Substitutions in a nanobody against a Bacillaceae PH domain-containing protein

The target is a PH domain-containing protein from Bacillaceae.

Target sequence: MNVFSYYVITRTIDYSGQLSTEIEKTLILQDDKISSAEKTFPLDTIYDISYKQSINTYKILYLHTNHGVYSFVIKDDPEEWIELIKEKLNNK

Starting nanobody, numbered sequentially rather than by an antibody scheme: DVQLVESGGGLVQPGGSLRLSCAASGFISSIDVMGWFRQAPGKEREFIGSIFADDGKTFYAVSEKGRFTISRDNSKNTLYLQMNSLRPEDTAVYYCAAMLDDWSSGFDYWGQGTLVTVSS

This is the structural model for those sequences.
Amino acid sequence: MNVFSYYVITRTIDYSGQLSTEIEKTLILQDDKISSAEKTFPLDTIYDISYKQSINTYKILYLHTNHGVYSFVIKDDPEEWIELIKEKLNNK
Amino acid sequence: DVQLVESGGGLVQPGGSLRLSCAASGFISSIDVMGWFRQAPGKEREFIGSIFADDGKTFYAVSEKGRFTISRDNSKNTLYLQMNSLRPEDTAVYYCAAMLDDWSSGFDYWGQGTLVTVSS
Repeated sequence: MNVFSYYVITRTIDYSGQLSTEIEKTLILQDDKISSAEKTFPLDTIYDISYKQSINTYKILYLHTNHGVYSFVIKDDPEEWIELIKEKLNNK
Repeated sequence: DVQLVESGGGLVQPGGSLRLSCAASGFISSIDVMGWFRQAPGKEREFIGSIFADDGKTFYAVSEKGRFTISRDNSKNTLYLQMNSLRPEDTAVYYCAAMLDDWSSGFDYWGQGTLVTVSS
């Protein structure tokens, strides 16, 4: 499946203290683009993909595009998904 | 908060070189990625390239084709843009930007910009 989960983390302060919420969203890999909940990234604008370990079990995925760097908080190991993207970049 | 201040802009002849600086202050330990952008009159802001704060890896937009080099001096918390072989179409306001390691999704901090004019 050409989908990968990412998370939007919001921190709020209420009468009980600081509260964090985690909303799961999806990156979708198609033949010519990657789509997130808010934006579409044509594959011909993407020059690289990388990630790093963050706090706890989170990682941060980076899309390096000719328009800028876009980051996504992820939990799962993205190595296989990155390989699928790189195959599409090489075949295009 | 992070504050970014660009400097080094000015008038330069075609074929010339300029080095822009961006001094970072405030919560600089939280910076994840720094980048350079530019905006020519009447055009949308254009990404030039970025550098990762922790390992110094750089990434450049294809349109610049090796004329521009991004570097960073960790001891001074200063980002640089070395621009060579300048052309009139490089005339723009150049912006430094930062993305913090706070799980936000973008470049949220910007400098005021420094004007580069390439003209004979």

All structures and binding outcomes here are computed predictions, not measurements.

The first candidate changes Trp103 to Thr in the binder's CDR3, where the tryptophan lies against target Ile9, Ile55, Tyr58 and Val73 and hydrogen-bonds to Ser54. Predicted binding is stronger, and this becomes the running best. Thr103 makes a backbone hydrogen bond with target Ser71, binder Asp102 pairs with target Arg11, and binder Ser104 trades its bond to Ser71 for contacts with target Tyr6 and Tyr7. The smaller residue may let the loop settle differently along the target's strands.

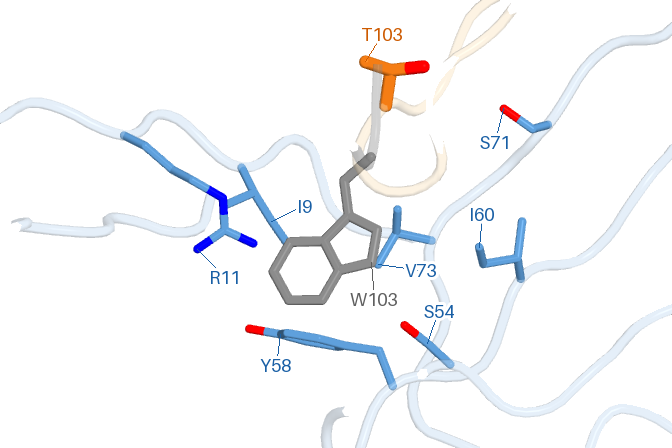
Trp103 to Thr, with the old side chain gray, the new one orange and target residues, including Ile9, Tyr58 and Ser71, blue. Here and below, any dashes link polar atoms that lie close in one sampled model; some don't hold up in repeat predictions, and the text doesn't count them.

In CDR2, Ser50 to Lys is paired with Phe59 to Tyr. The serine grazes target Val69, and the phenylalanine rests on target Asp48 and His64. Computed binding goes down sharply. No reliable pose emerges, so contacts cannot tell us which substitution is responsible.

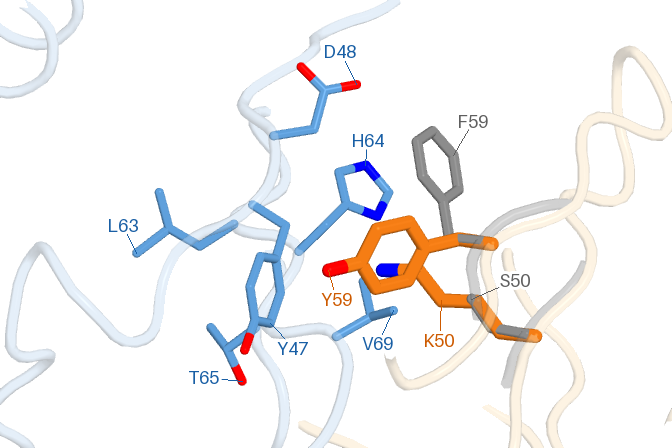
Ser50 to Lys and Phe59 to Tyr, laid onto the earlier pose near target Asp48, His64 and Val69.

The next candidate combines Ser104 to Ile and Phe107 to Ile in CDR3. Ser104 touches target Tyr6 and Phe72 and hydrogen-bonds to the backbone of Tyr7 and Val73, while Phe107 covers target Val69. The pair is strongly disfavored by the calculation. The binder cannot be placed with confidence, and the two effects cannot be separated here.

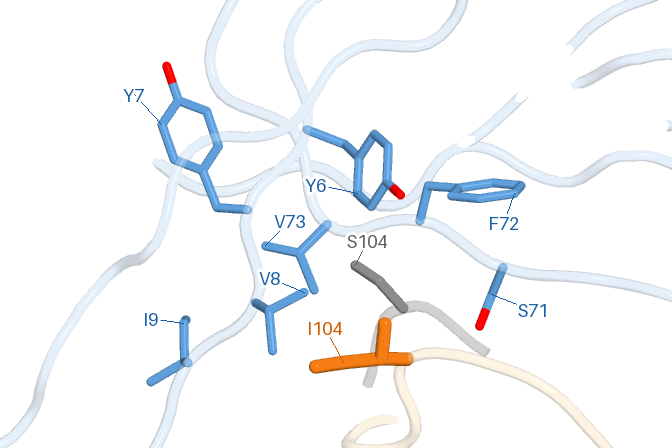
Ser104 to Ile among target Tyr6, Tyr7, Phe72 and Val73.

Ser104 to Pro alters that same hydrogen-bonding serine alone. Predicted binding is weaker. The proline meets target Ile60 and Val73, and the links from binder Asp102 to target Arg11 and from binder Thr103 to target Ser71 disappear. Losing the hydroxyl and constraining the backbone probably shift the loop.

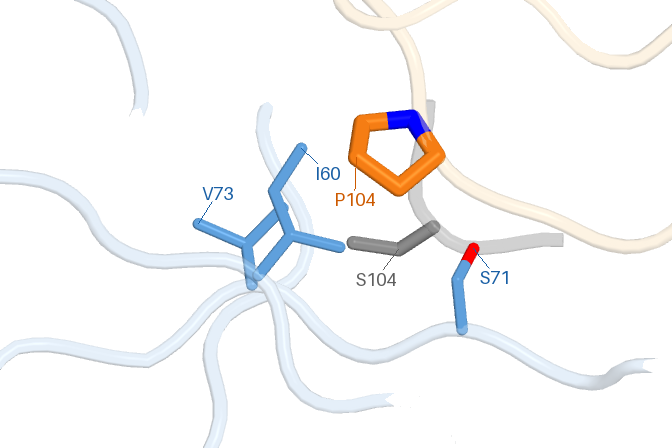
Ser104 to Pro near target Ile60, Ser71 and Val73, with the old binder laid onto the new pose.

Phe59 to Gln in CDR2 comes with Asp102 to Leu in CDR3, replacing the ring on target Asp48 and His64 and the salt bridge to target Arg11. This candidate outperforms the running best in silico, and both substitutions carry forward. Gln59 hydrogen-bonds to His64, Leu102 lies against target Ile55 and Tyr58, and binder Asp101 gains a salt bridge to target Lys52. An amide plausibly suits the histidine, and leucine reclaims part of the hydrophobic patch that Trp103 left, but neither can be credited alone.

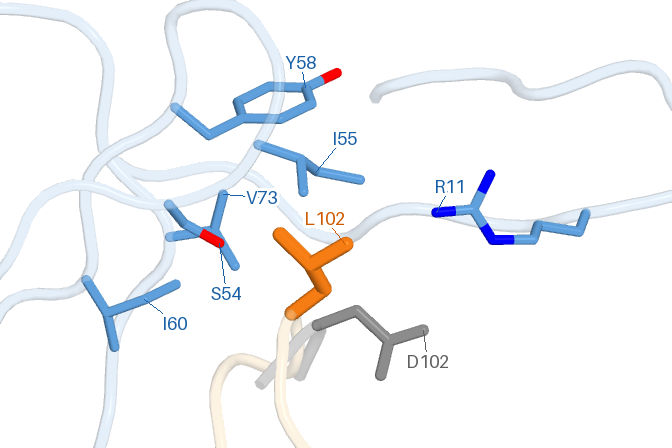
Asp102 to Leu beside target Arg11, Ile55 and Tyr58.

Phe107 to Ile now comes by itself, replacing the CDR3 ring over target Val69. It is predicted to impair binding severely. Ile107 keeps no consistent hold on the target, and new contacts from binder Gln59 to target Tyr47 and binder Met99 to target Ser71 do not compensate. The shorter, branched side chain seems to lack the ring's reach.

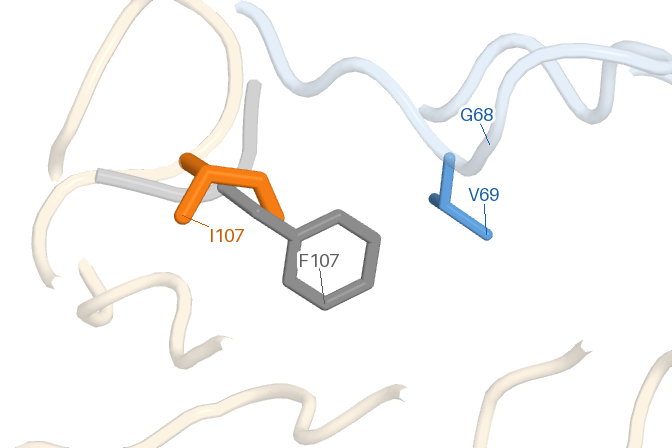
Phe107 to Ile beside target Gly68 and Val69.

Ser105 to Ile changes a CDR3 residue whose main chain hydrogen-bonds to that of target Ser71. Computed binding goes down. Ile105 keeps that bond and adds contact with target Glu38 and Phe72, but binder Asp101, Ser104 and Phe107 lose their respective contacts with target Lys52, Phe72 and Val69. The added bulk appears to unsettle the rest of the loop.

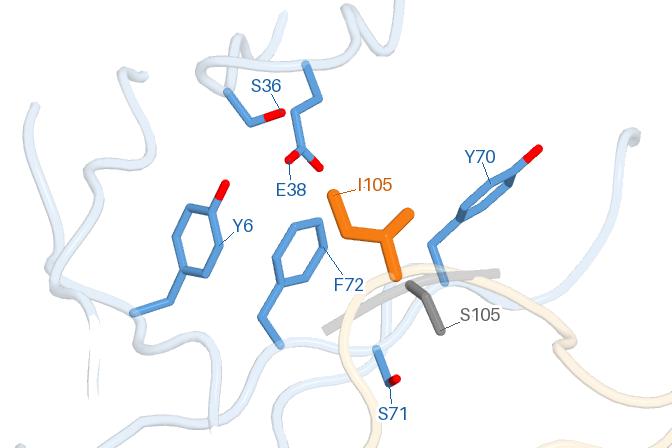
Ser105 to Ile near target Glu38, Ser71 and Phe72.

Another CDR3 candidate joins Thr103 to Trp with Gly106 to Phe. The threonine has its backbone bond to target Ser71, and the glycine only brushes target Val69 and Tyr70. Predicted binding is essentially unchanged, and neither is kept. Trp103 leans on target Arg11 and Phe106 spreads across target His67 through Tyr70, but binder Ser104 lets go of target Tyr6, Tyr7 and Phe72. The gains and losses may simply cancel.

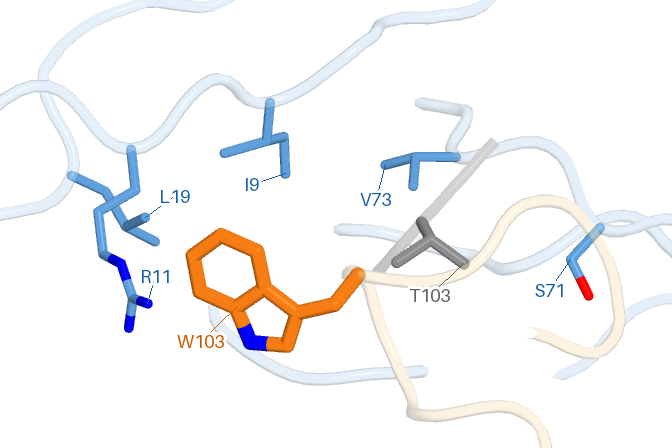
Thr103 to Trp near target Ile9, Arg11 and Ser71.

Val33 to Trp in CDR1 is tried with Met99 to Leu in CDR3. The valine scarcely reaches target Tyr62, and the methionine sits on target Val69. The pair is favored by the calculation and becomes the running best. Trp33 covers target His64 and Val69, and Leu99 touches Val69 and Ser71. Binder Phe52 exchanges target His64 for Lys52, while binder Gln59 adds a hydrogen bond to target Tyr47. Fuller coverage of the strand surface is a likely reason, though the share of each substitution is unknown.

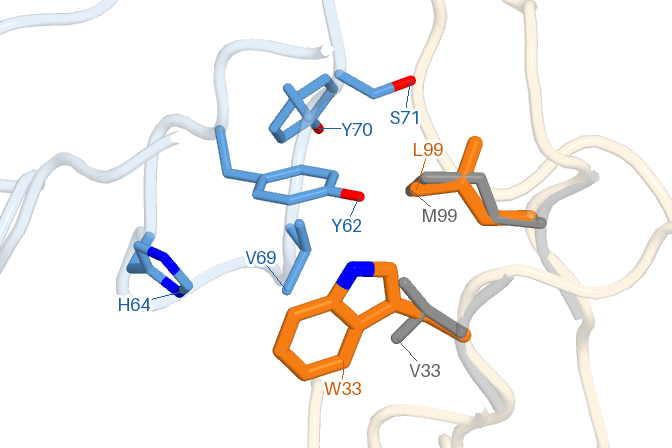
Val33 to Trp and Met99 to Leu over target Tyr62, His64, Val69 and Ser71.

Trp33 to Val, with Ser104 to Asn, takes the indole off target His64 and Val69 and replaces the serine bonded to target Tyr7 and Val73. The candidate underperforms in silico. Asn104 preserves those bonds, but Val33 again makes only glancing contact with target Tyr62, and binder Asp101 loses its bridge to target Lys52. The missing indole is a plausible cause, although asparagine may contribute.

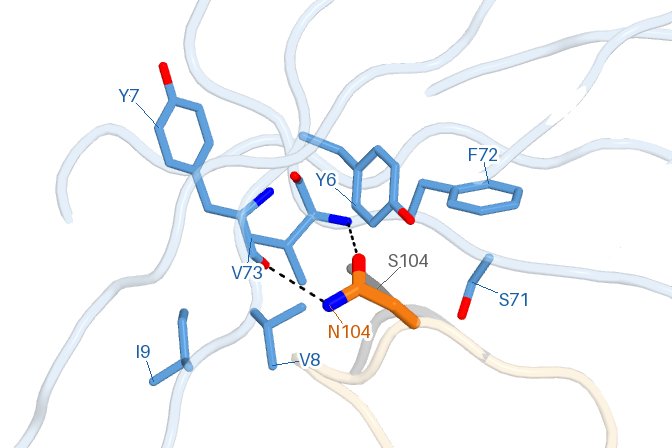
Ser104 to Asn among target Tyr6, Tyr7, Phe72 and Val73.

Trp33 to Met changes only the CDR1 residue lying on target His64 and Val69. Predicted binding is much weaker, with no dependable pose to inspect. A flexible chain may be a poor stand-in for a flat ring, but that does not explain the size of the drop, since designs with valine here still dock in the model.

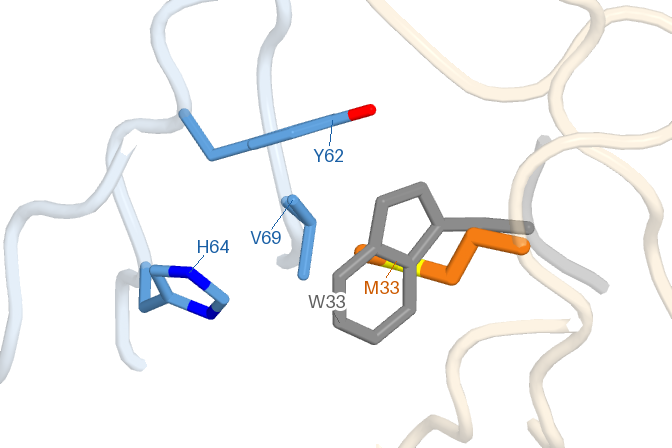
Trp33 to Met beside target Tyr62, His64 and Val69.

Asp32 to Thr in CDR1 accompanies Phe107 to Asp in CDR3. Asp32 forms a salt bridge with target Lys52 and hydrogen-bonds to Tyr62, and Phe107 now rests on target Gly68 and Val69. Computed binding goes down steeply, leaving the pose uncertain. Losing the ring could be enough, judging from Phe107 to Ile, so the cost of changing Asp32 remains unknown.

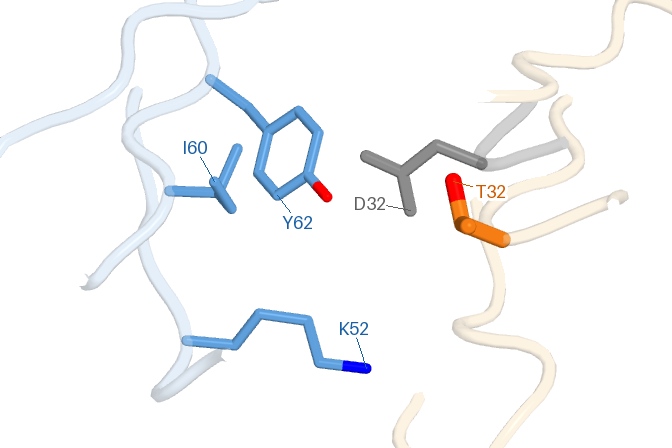
Asp32 to Thr near target Lys52, Ile60 and Tyr62.

Ser105 to Pro revisits the CDR3 residue paired with the backbone of target Ser71. The calculation disfavors it heavily. Proline retains the bond between main chains and touches target Phe72, but the serine's additional bond to Ser71 goes, and binder Ser104 loses target Tyr6, Tyr7 and Phe72. As with isoleucine, the harm may come partly from displacing a neighbor.

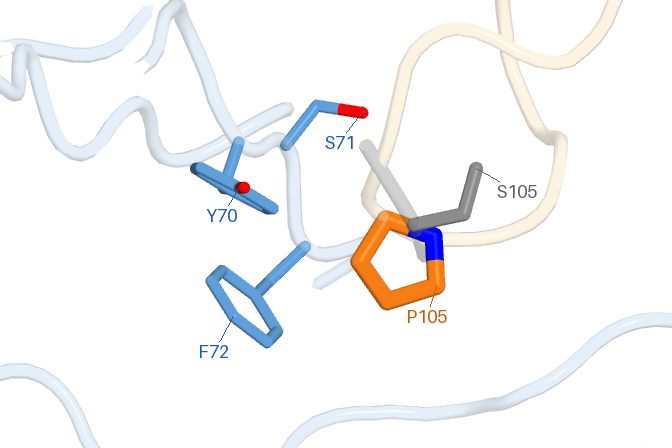
Ser105 to Pro alongside target Tyr70, Ser71 and Phe72.

Trp33 to Leu and Asp101 to Phe replace the CDR1 ring on target His64 and Val69 and the CDR3 salt bridge to target Lys52. Together they are predicted to impair binding. Leu33 contacts target Tyr62 and Val69, and Phe101 finds target Ile60. Binder Gln59 loses its hydrogen bonds, and binder Leu99 leaves Val69. The new hydrophobic contacts apparently do not repay those losses.

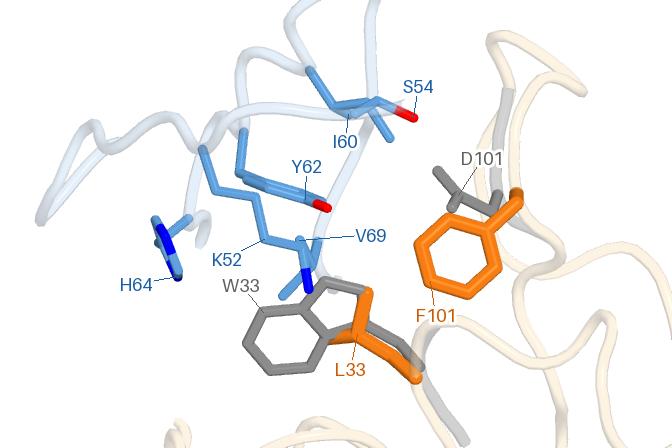
Trp33 to Leu and Asp101 to Phe near target Lys52, Ile60, His64 and Val69.

Trp33 to Leu is then combined with Ser104 to Val, changing the same ring and the serine bonded to target Tyr7 and Val73. This candidate underperforms by a wide margin in silico. Leu33 makes the same contacts as before, with the same losses at binder Gln59 and Leu99. Val104 touches target Val8, Phe72 and Val73, but its side chain cannot hydrogen-bond, which may explain the deeper fall.

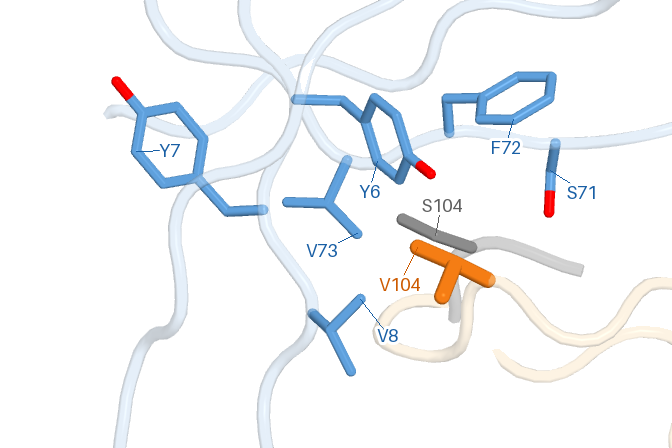
Ser104 to Val among target Tyr7, Val8, Phe72 and Val73.

Asp54 to Glu lengthens a CDR2 side chain that forms a salt bridge with target Lys52. Computed binding stays about level, and the running best stands. Glu54 hardly reaches the lysine, perhaps at little cost because binder Asp32 and Asp101 still engage it.

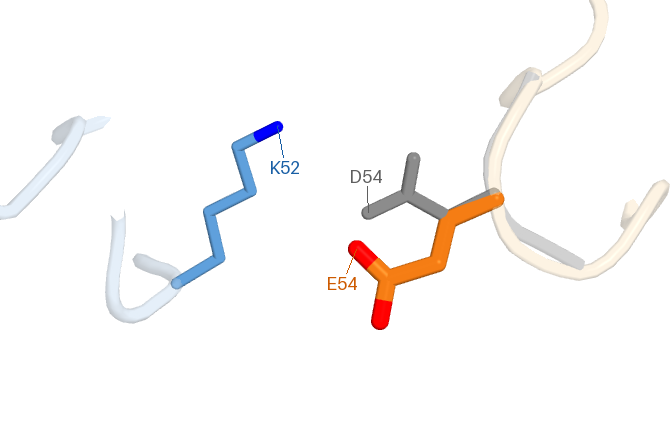
Asp54 to Glu beside target Lys52.

The best design overall carries Val33 to Trp, Phe59 to Gln, Met99 to Leu, Asp102 to Leu and Trp103 to Thr. Its predicted binding is much stronger than that of the starting nanobody, and its interface is modelled with confidence.

Final sequence: DVQLVESGGGLVQPGGSLRLSCAASGFISSIDWMGWFRQAPGKEREFIGSIFADDGKTQYAVSEKGRFTISRDNSKNTLYLQMNSLRPEDTAVYYCAALLDLTSSGFDYWGQGTLVTVSS

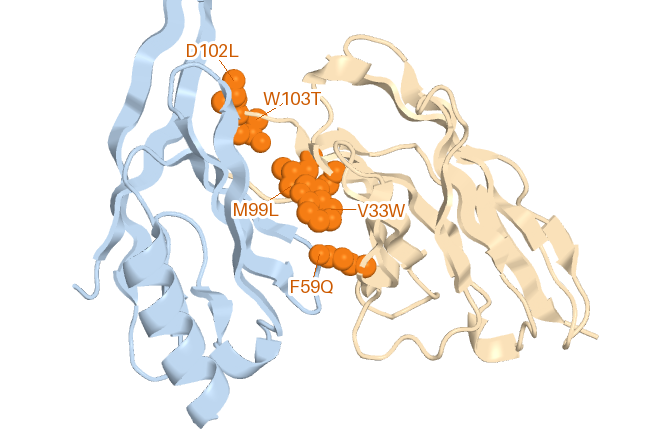
The whole final complex, with the target pale blue, the binder pale orange and side chains that differ from the start as orange spheres.

The predictions favor a binder that covers the target's strand surface around His64 and Val69 with aromatic rings, Trp33 and Phe107, and runs CDR3 along target Ser71 using small polar residues, Thr103, Ser104 and Ser105. Single substitutions support each of these positions. Leu99 on target Val69 and Ser71, Leu102 on target Ile55 and Tyr58, and Gln59 bonded to target Tyr47 and His64 also belong to the favored design, though their evidence comes from pairs. Acidic binder residues at 32, 54 and 101 surround target Lys52, with the bridge from 54 apparently dispensable. The calculation argues against trading either ring for an aliphatic chain, and against proline or branched hydrophobic residues at 104 and 105, where new contacts come at the expense of the loop's existing ones.